# Tuning a minibinder against a BrnT family toxin

The target is a BrnT family toxin from Cyanophyceae, the cyanobacteria, though this sequence may cover only one domain.

Target sequence: MFPLQKEAEMVFFDPLAIHDLDPGCITEERFIAVGMGNMGSLLVVIYTLRGEVIRLISARRATKQERKTYEKGI

The site spans strands, helices and loops, mixing hydrophobic and charged side chains. Facing it is an 85-residue minibinder.

Starting binder: QPARDLPLPPLGPQPEDGSPGEAWAAALLPRTGSPAEAERVFRRRYARIRAQYERLIRESRSPAHRALARRSLESLREYKRELDQ

Modelled complex:
């Protein structure tokens, strides 16, 4: 089972989410989304696209520093 | 093996059966608590949000990802225009 998967899905509906390229993977293009899940947790989600489907690679809670970055400008 | 794939969601609010303004306002209201605060937050973050979509359009090697970012950029710009009227 992929932890936080349901909560991680809500990040894609956060209008304030930060999306960026993940420079660390050479073999496939991956992306980072930092945004709010449905339980009030800020999550960092690594994902890729497979055709018309988003494949979730991992999800974790944001660090305090990542939360500060997200909260700038709110 | 358990599916970790999502149906292709937007990279931000998208109108389903309403205007871009309705989609953005509906997405921002729960996070800000009022329409006035939603507008203030949107205006403050607009340049950053626009820049991230523009970067994805220029740099992503995934045509599907670029198409999503392009649609999101259009929606973002349309809402900005609505607010500026």
């Amino acid at each position: 089972m992929f932890p936080l998967q349901k909560e991680a899905e809500m990040v894609f509906f956060d209008p304030l989410a930060i999306h960026d390229l993940d420079p660390g993977c050479i073999t496939e293009e991956r992306f980072i989304a930092v945004g709010m899940g449905n339980m009030g947790s800020l999550l960092v989600v690594i994902y890729t696209l497979r055709g018309e489907v988003i494949r979730l690679i991992s999800a974790r809670r944001a660090t305090k520093q990542e939360r500060k970055t997200y909260e700038k400008g709110i | 093996q358990p599916a970790r794939d999502l149906p292709l969601p937007p990279l931000g609010p998208q109108p389903e059966d309403g205007s871009p303004g309705e989609a953005w306002a509906a997405a921002l209201l729960p996070r800000t608590g009022s329409p006035a605060e939603a507008e203030r937050v949107f205006r403050r973050r607009y340049a950053r949000i626009r820049a991230q979509y523009e970067r994805l359009i220029r740099e992503s090697r995934s045509p599907a990802h670029r198409a999503l970012a392009r649609r999101s950029l259009e929606s973002l710009r349309e809402y900005k225009r609505e607010l500026d009227q």

All structures and binding outcomes here are computed, with none measured in an experiment. Each candidate mutates the template, meaning the best binder so far. Residues belong to the binder unless marked as the target's.

## A27I

Problem: Ala27, in helix 1, rests against target Pro15. True or false: A27I is predicted to impair recognition?

Solution: True, and severely. No reliable binding pose emerges, so the template stays. The branched isoleucine probably needs more room than this spot allows.

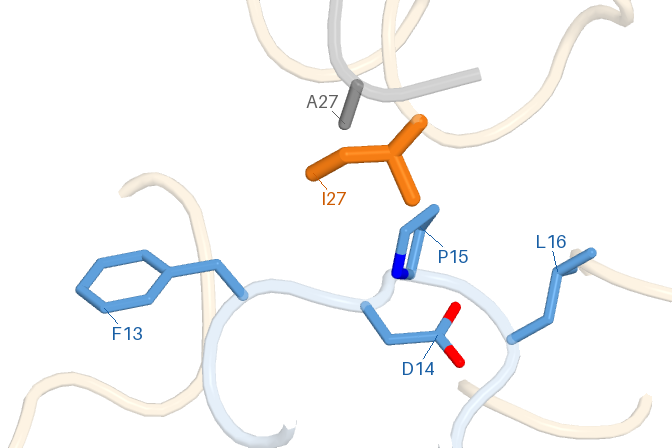
A27I overlaid on the template's pose near target Pro15, with the old side chain gray, the new one orange and target residues blue. Throughout, dashed lines are the polar contacts of just the one model drawn; the text goes by what most predictions agree on, which may be fewer bonds.

## A27M and Q52M

Problem: Ala27 meets target Pro15, while Gln52 in helix 2 touches target Ile18 and hydrogen-bonds to the backbone of target Ala17 and His19. Should two methionines enhance or reduce affinity?

Solution: A large reduction is expected, and the pair is dropped. The complex has no dependable pose. Crowding at position 27 is plausible, but this candidate cannot separate the mutations.

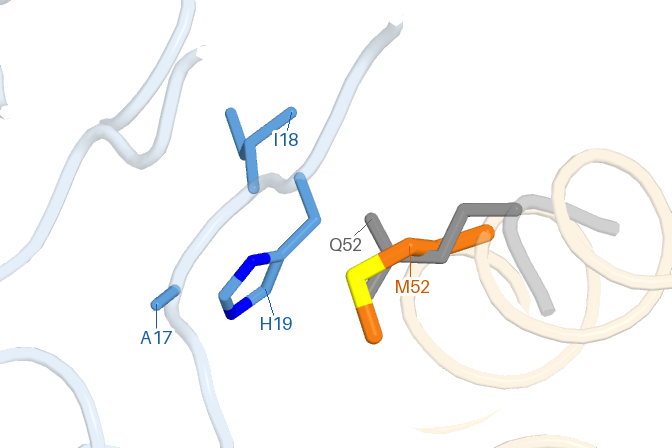
Q52M beside target Ala17, Ile18 and His19.

## R4S

Problem: Arg4, in the opening loop, pairs its backbone with that of target Leu56. Could you say whether R4S is favourable?

Solution: It is predicted to be neutral, and the template stays. Serine keeps the backbone bond, which needs no particular side chain, and hydrogen-bonds to target Gln5. Elsewhere, Arg61 loses its salt bridge to target Glu29.

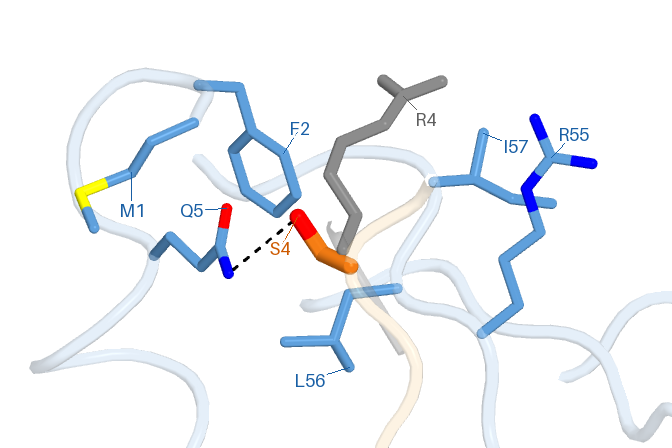
R4S beside target Gln5 and Leu56.

## L11S

Problem: Loop residue Leu11 only grazes target His19 and Tyr47. Is binding weaker or stronger with L11S?

Solution: Weaker in the prediction, so leucine stays. Serine finds no lasting contact, and Ser60 leaves target Phe31, although Arg31 gains a hydrogen bond. Leucine may supply more hydrophobic cover than its light contacts suggest.

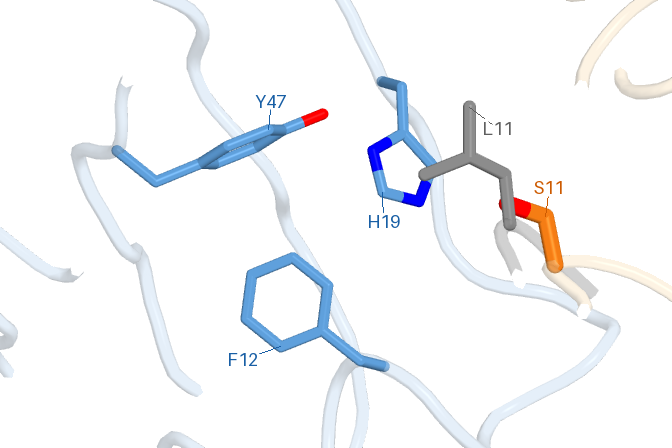
L11S beside target Phe12, His19 and Tyr47.

## R31K and R44L

Problem: Arg31 in helix 1 lies against target Pro15 and forms a salt bridge with target Asp14. Arg44 in helix 2 brushes target Gly73. Which way do these mutations shift affinity?

Solution: Neither way, by prediction, and the template stays. Lysine, also positive, preserves the salt bridge. Leu44 has no stable partner, but the arginine probably contributed little.

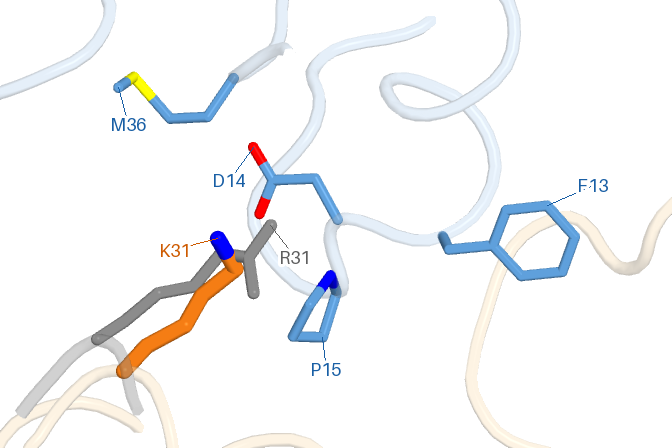
R31K beside target Asp14 and Pro15.

## R44K and R55A

Problem: In helix 2, Arg44 skims target Gly73 and Arg55 forms a salt bridge with target Asp20. How does this candidate compare with the template?

Solution: It probably matches the template and is not adopted. Lys44 stays peripheral, and Ala55 gives up the bridge. That bridge may be dispensable, or offset by new contacts such as Leu56 against target Phe31.

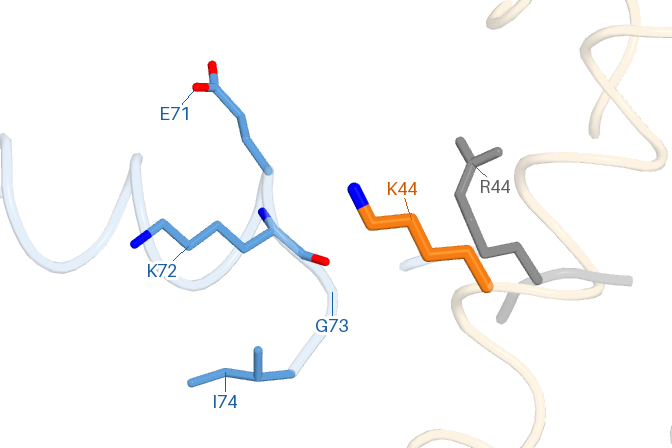
R44K beside target Glu71, Lys72 and Gly73.

## L8M

Problem: Loop residue Leu8 touches target Leu49, Val53 and Ile54, and makes a backbone hydrogen bond with target Glu52. Is it true that L8M would impair recognition?

Solution: Not true; predicted recognition holds steady, and the template stays. Methionine keeps the backbone bond and the contact with target Leu49, which apparently suffice.

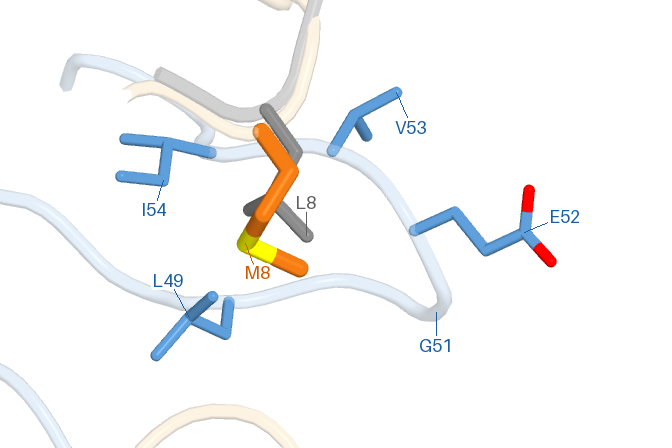
L8M beside target Leu49, Glu52 and Ile54.

## G12S and P13V

Problem: In the loop before helix 1, Gly12 has no lasting contact and Pro13 leans on target Pro15. Is this pair affinity-enhancing or affinity-reducing?

Solution: It is expected to be reducing, and is discarded. Neither new residue holds the target, and Pro9 leaves target Ile54. Glycine's flexibility and proline's rigidity may shape this loop, though either mutation could be responsible.

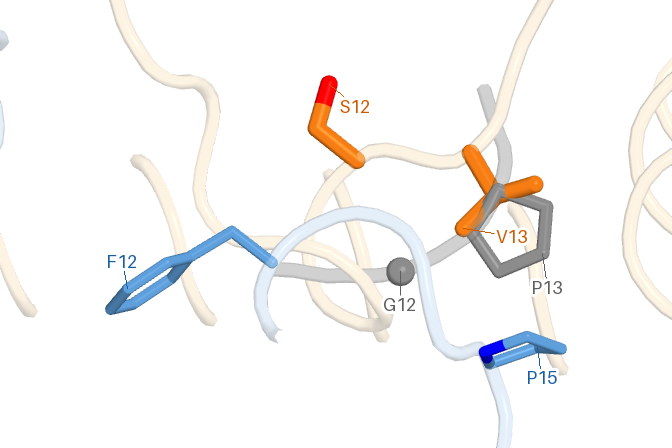
G12S and P13V beside target Phe12 and Pro15.

## R31L

Problem: Arg31 touches target Pro15 and pairs its charge with target Asp14. Would you call R31L favourable?

Solution: The prediction is neutral, so the template stays. Leucine loses the salt bridge but still meets target Pro15, suggesting that charge is optional here.

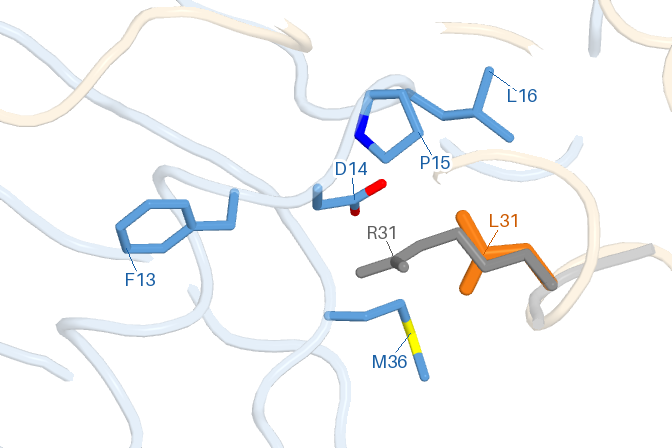
R31L beside target Asp14, Pro15 and Leu16.

## A3L and Q52M

Problem: The backbone of loop residue Ala3 hydrogen-bonds to target Gln5. Gln52 bonds to the target backbone on either side of target Ile18. Weaker or stronger with both mutations?

Solution: Predicted binding is stronger, and this becomes the template. Leu3 has no steady partner, while Met52 lies against target Ile18 and His19. Leu11 also settles on target His19, and Ile49 on target Leu16.

Added hydrophobic packing may outweigh the lost hydrogen bonds, though neither mutation is tested alone. Since Met52 is tolerated here, A27M looks the likelier cause of the earlier pair's failure.

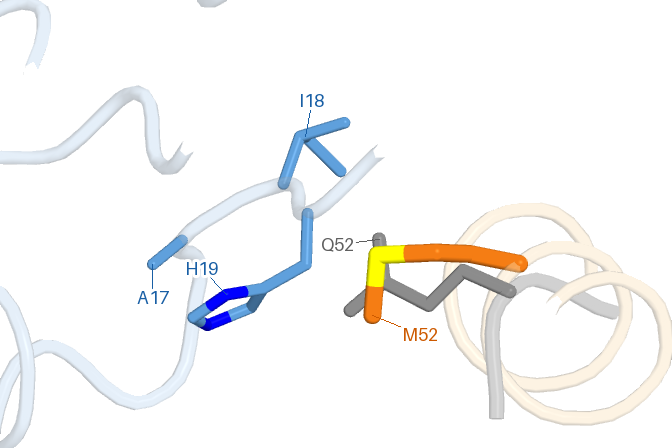
Q52M beside target Ala17, Ile18 and His19.

## H65W

Problem: His65 in helix 3 sits against target Phe31 and Leu49 and hydrogen-bonds to target Tyr47. In which direction does H65W move affinity?

Solution: Predicted affinity falls sharply, so histidine stays. Tryptophan touches the same residues plus target Ile54, but loses the hydrogen bond. Trp24 and Leu28 also come away from target Pro15. The larger ring may lever helix 1 out of place.

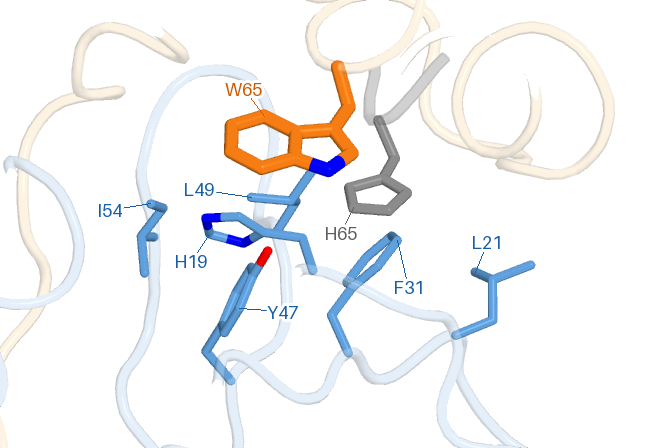
H65W beside target Phe31, Tyr47, Leu49 and Ile54.

## R31N

Problem: Arg31 still contacts target Asp14 and Pro15, salt bridge included. How does R31N measure up to the template?

Solution: It probably performs alike, and is not kept. The shorter asparagine only brushes those residues, again suggesting that the bridge adds little.

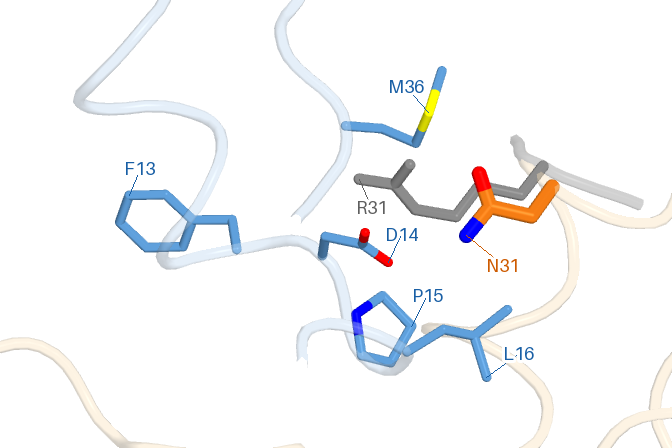
R31N beside target Asp14 and Pro15.

## L28Q

Problem: Leu28 in helix 1 nestles against target Pro15 and Leu16. True or false: L28Q would impair recognition?

Solution: True; predicted recognition suffers badly, with no convincing pose, and leucine stays. Glutamine probably puts a polar amide into a greasy patch that cannot satisfy its hydrogen bonds.

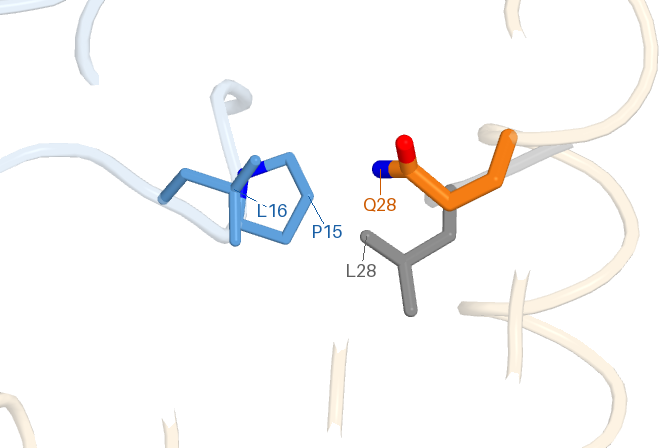
L28Q overlaid on the template's pose near target Pro15 and Leu16.

## L8I and R48Q

Problem: Leu8 now touches target Glu52 and bonds to its backbone. Arg48 in helix 2 meets target Ile18 and Ile74 and bonds to the backbone of target Thr69. Should the pair enhance or reduce affinity?

Solution: Neither is expected, and the template stays. Ile8 shifts to target Ile54. Gln48 keeps the hydrogen bond and touches target Ile18 and Gly73. These look like roughly even trades.

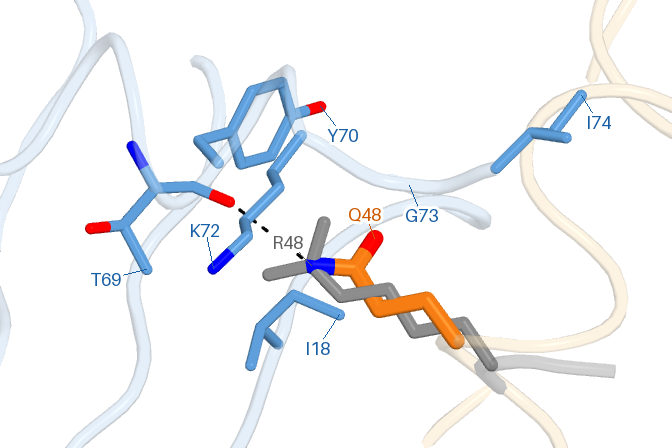
R48Q beside target Ile18, Thr69 and Gly73.

## R48W

Problem: Arg48 reaches target Ile18, Thr69 and Ile74. Could you say whether R48W favours binding?

Solution: It is predicted to be neutral, and is not adopted. Tryptophan rests only on target Gly73, and Ile49 leaves target Leu16. Arginine's contacts therefore seem replaceable.

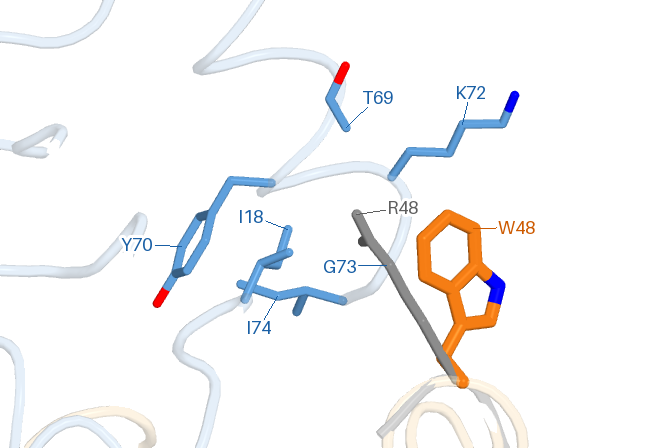
R48W beside target Ile18, Gly73 and Ile74.

## L56Q

Problem: Leu56 in helix 2 lies against target His19 and Asp20. Is the binder weaker or stronger with L56Q?

Solution: Weaker, as modelled, so leucine stays. Glutamine hydrogen-bonds to both residues, but the pose shifts, separating Ala27 from target Pro15 and Pro9 from target Phe12 as other contacts form. The new bonds apparently fail to repay the disturbed packing.

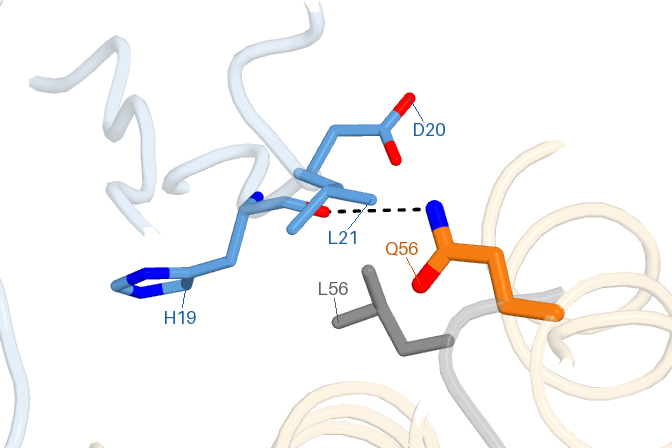
L56Q beside target His19, Asp20 and Leu21.

## R45N

Problem: Arg45 in helix 2 touches target Leu16. Which way does R45N shift affinity?

Solution: Upward in the prediction, and R45N joins the template. Asparagine keeps that contact and hydrogen-bonds to the backbone of target Gly73. Its short amide seems well placed for this bond.

The binder's loop gains too: Pro10 meets target Phe13, while Leu11 and the Gly12 backbone engage target Phe12. Arg48 loses its contacts, consistent with their being optional.

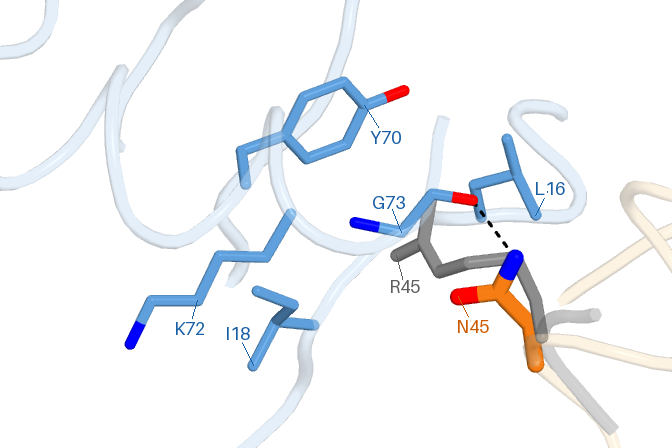
R45N beside target Leu16 and Gly73.

## L11I

Problem: Leu11 now rests on target Phe12 and His19. How does L11I compare with the template?

Solution: It probably matches the template, which stays. Isoleucine holds only target His19 but, unlike serine, retains the hydrophobic bulk that may matter here.

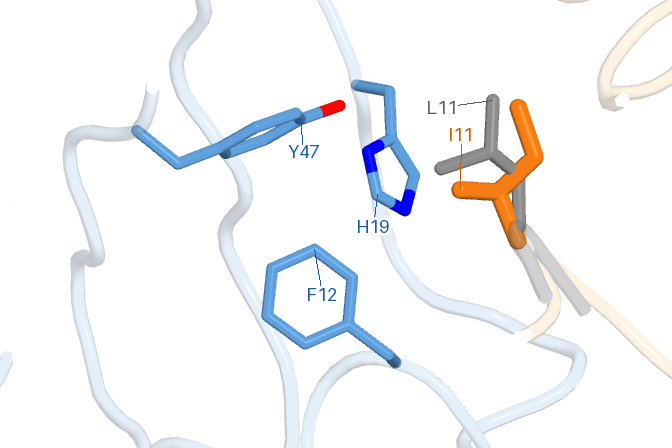
L11I beside target Phe12, His19 and Tyr47.

## R31I

Problem: Arg31 retains its salt bridge to target Asp14 and its contact with target Pro15. Is it true that R31I would impair recognition?

Solution: Not true; predicted recognition improves, and R31I is kept. Isoleucine exchanges the bridge for packing against target Pro15, Leu16 and Ile74. Val41 also reaches target Ile74, and Leu56 moves from target His19 and Asp20 to target Phe31.

Lysine, leucine and asparagine gave no gain here, so hydrophobicity alone is an incomplete explanation. Isoleucine's shape may fit better, or the benefit may depend on the newer template.

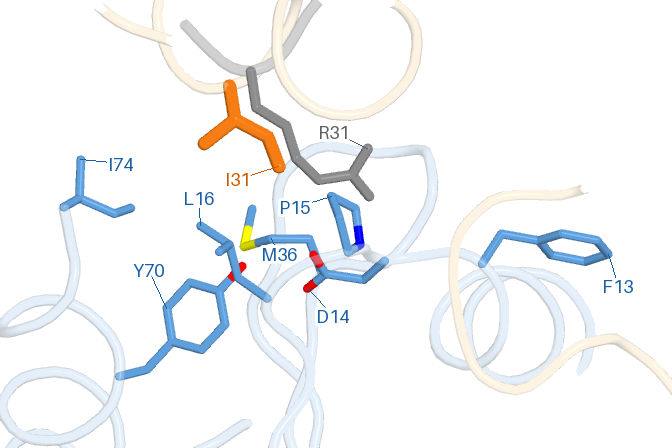
R31I beside target Asp14, Pro15, Leu16 and Ile74.

## What this target wants

The best design carries A3L, R31I, R45N and Q52M. It is predicted to be far better than the start, with a confidently modelled interface.

Final binder: QPLRDLPLPPLGPQPEDGSPGEAWAAALLPITGSPAEAERVFRRNYARIRAMYERLIRESRSPAHRALARRSLESLREYKRELDQ

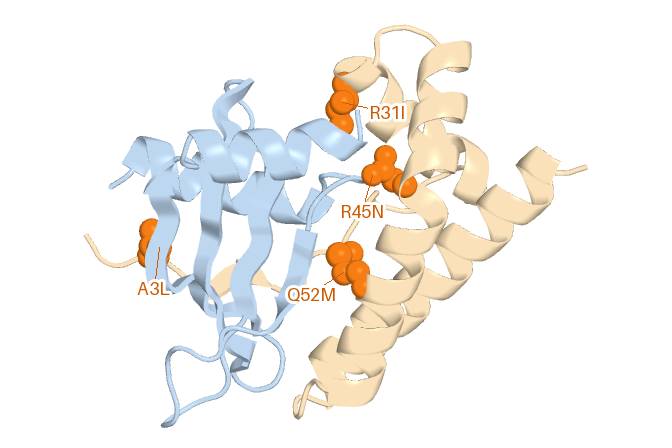
The final complex, with the target pale blue, the binder pale orange and the mutated side chains as orange spheres.

The predictions favour a close hydrophobic fit around target Pro15 and Leu16: small alanine at binder position 27, leucine at 28 and isoleucine at 31. Along helix 2, they favour asparagine at 45 to reach the target backbone, leucine at 56, and methionine at 52, whose gain is seen only together with Leu3. In helix 3, His65 supplies a compact ring that can hydrogen-bond to target Tyr47.

The opening segment pairs the Leu6 backbone with target Ile54, and fares best with a hydrophobic residue at 11 and the Gly12–Pro13 pair intact. Positions 4, 8, 44, 48 and 55 tolerate the mutations tried.

The predictions argue against extra bulk at 27 or 65 and against polar replacements for the leucines at 11, 28 and 56. They respond more to well-fitted packing than to the salt bridges tested.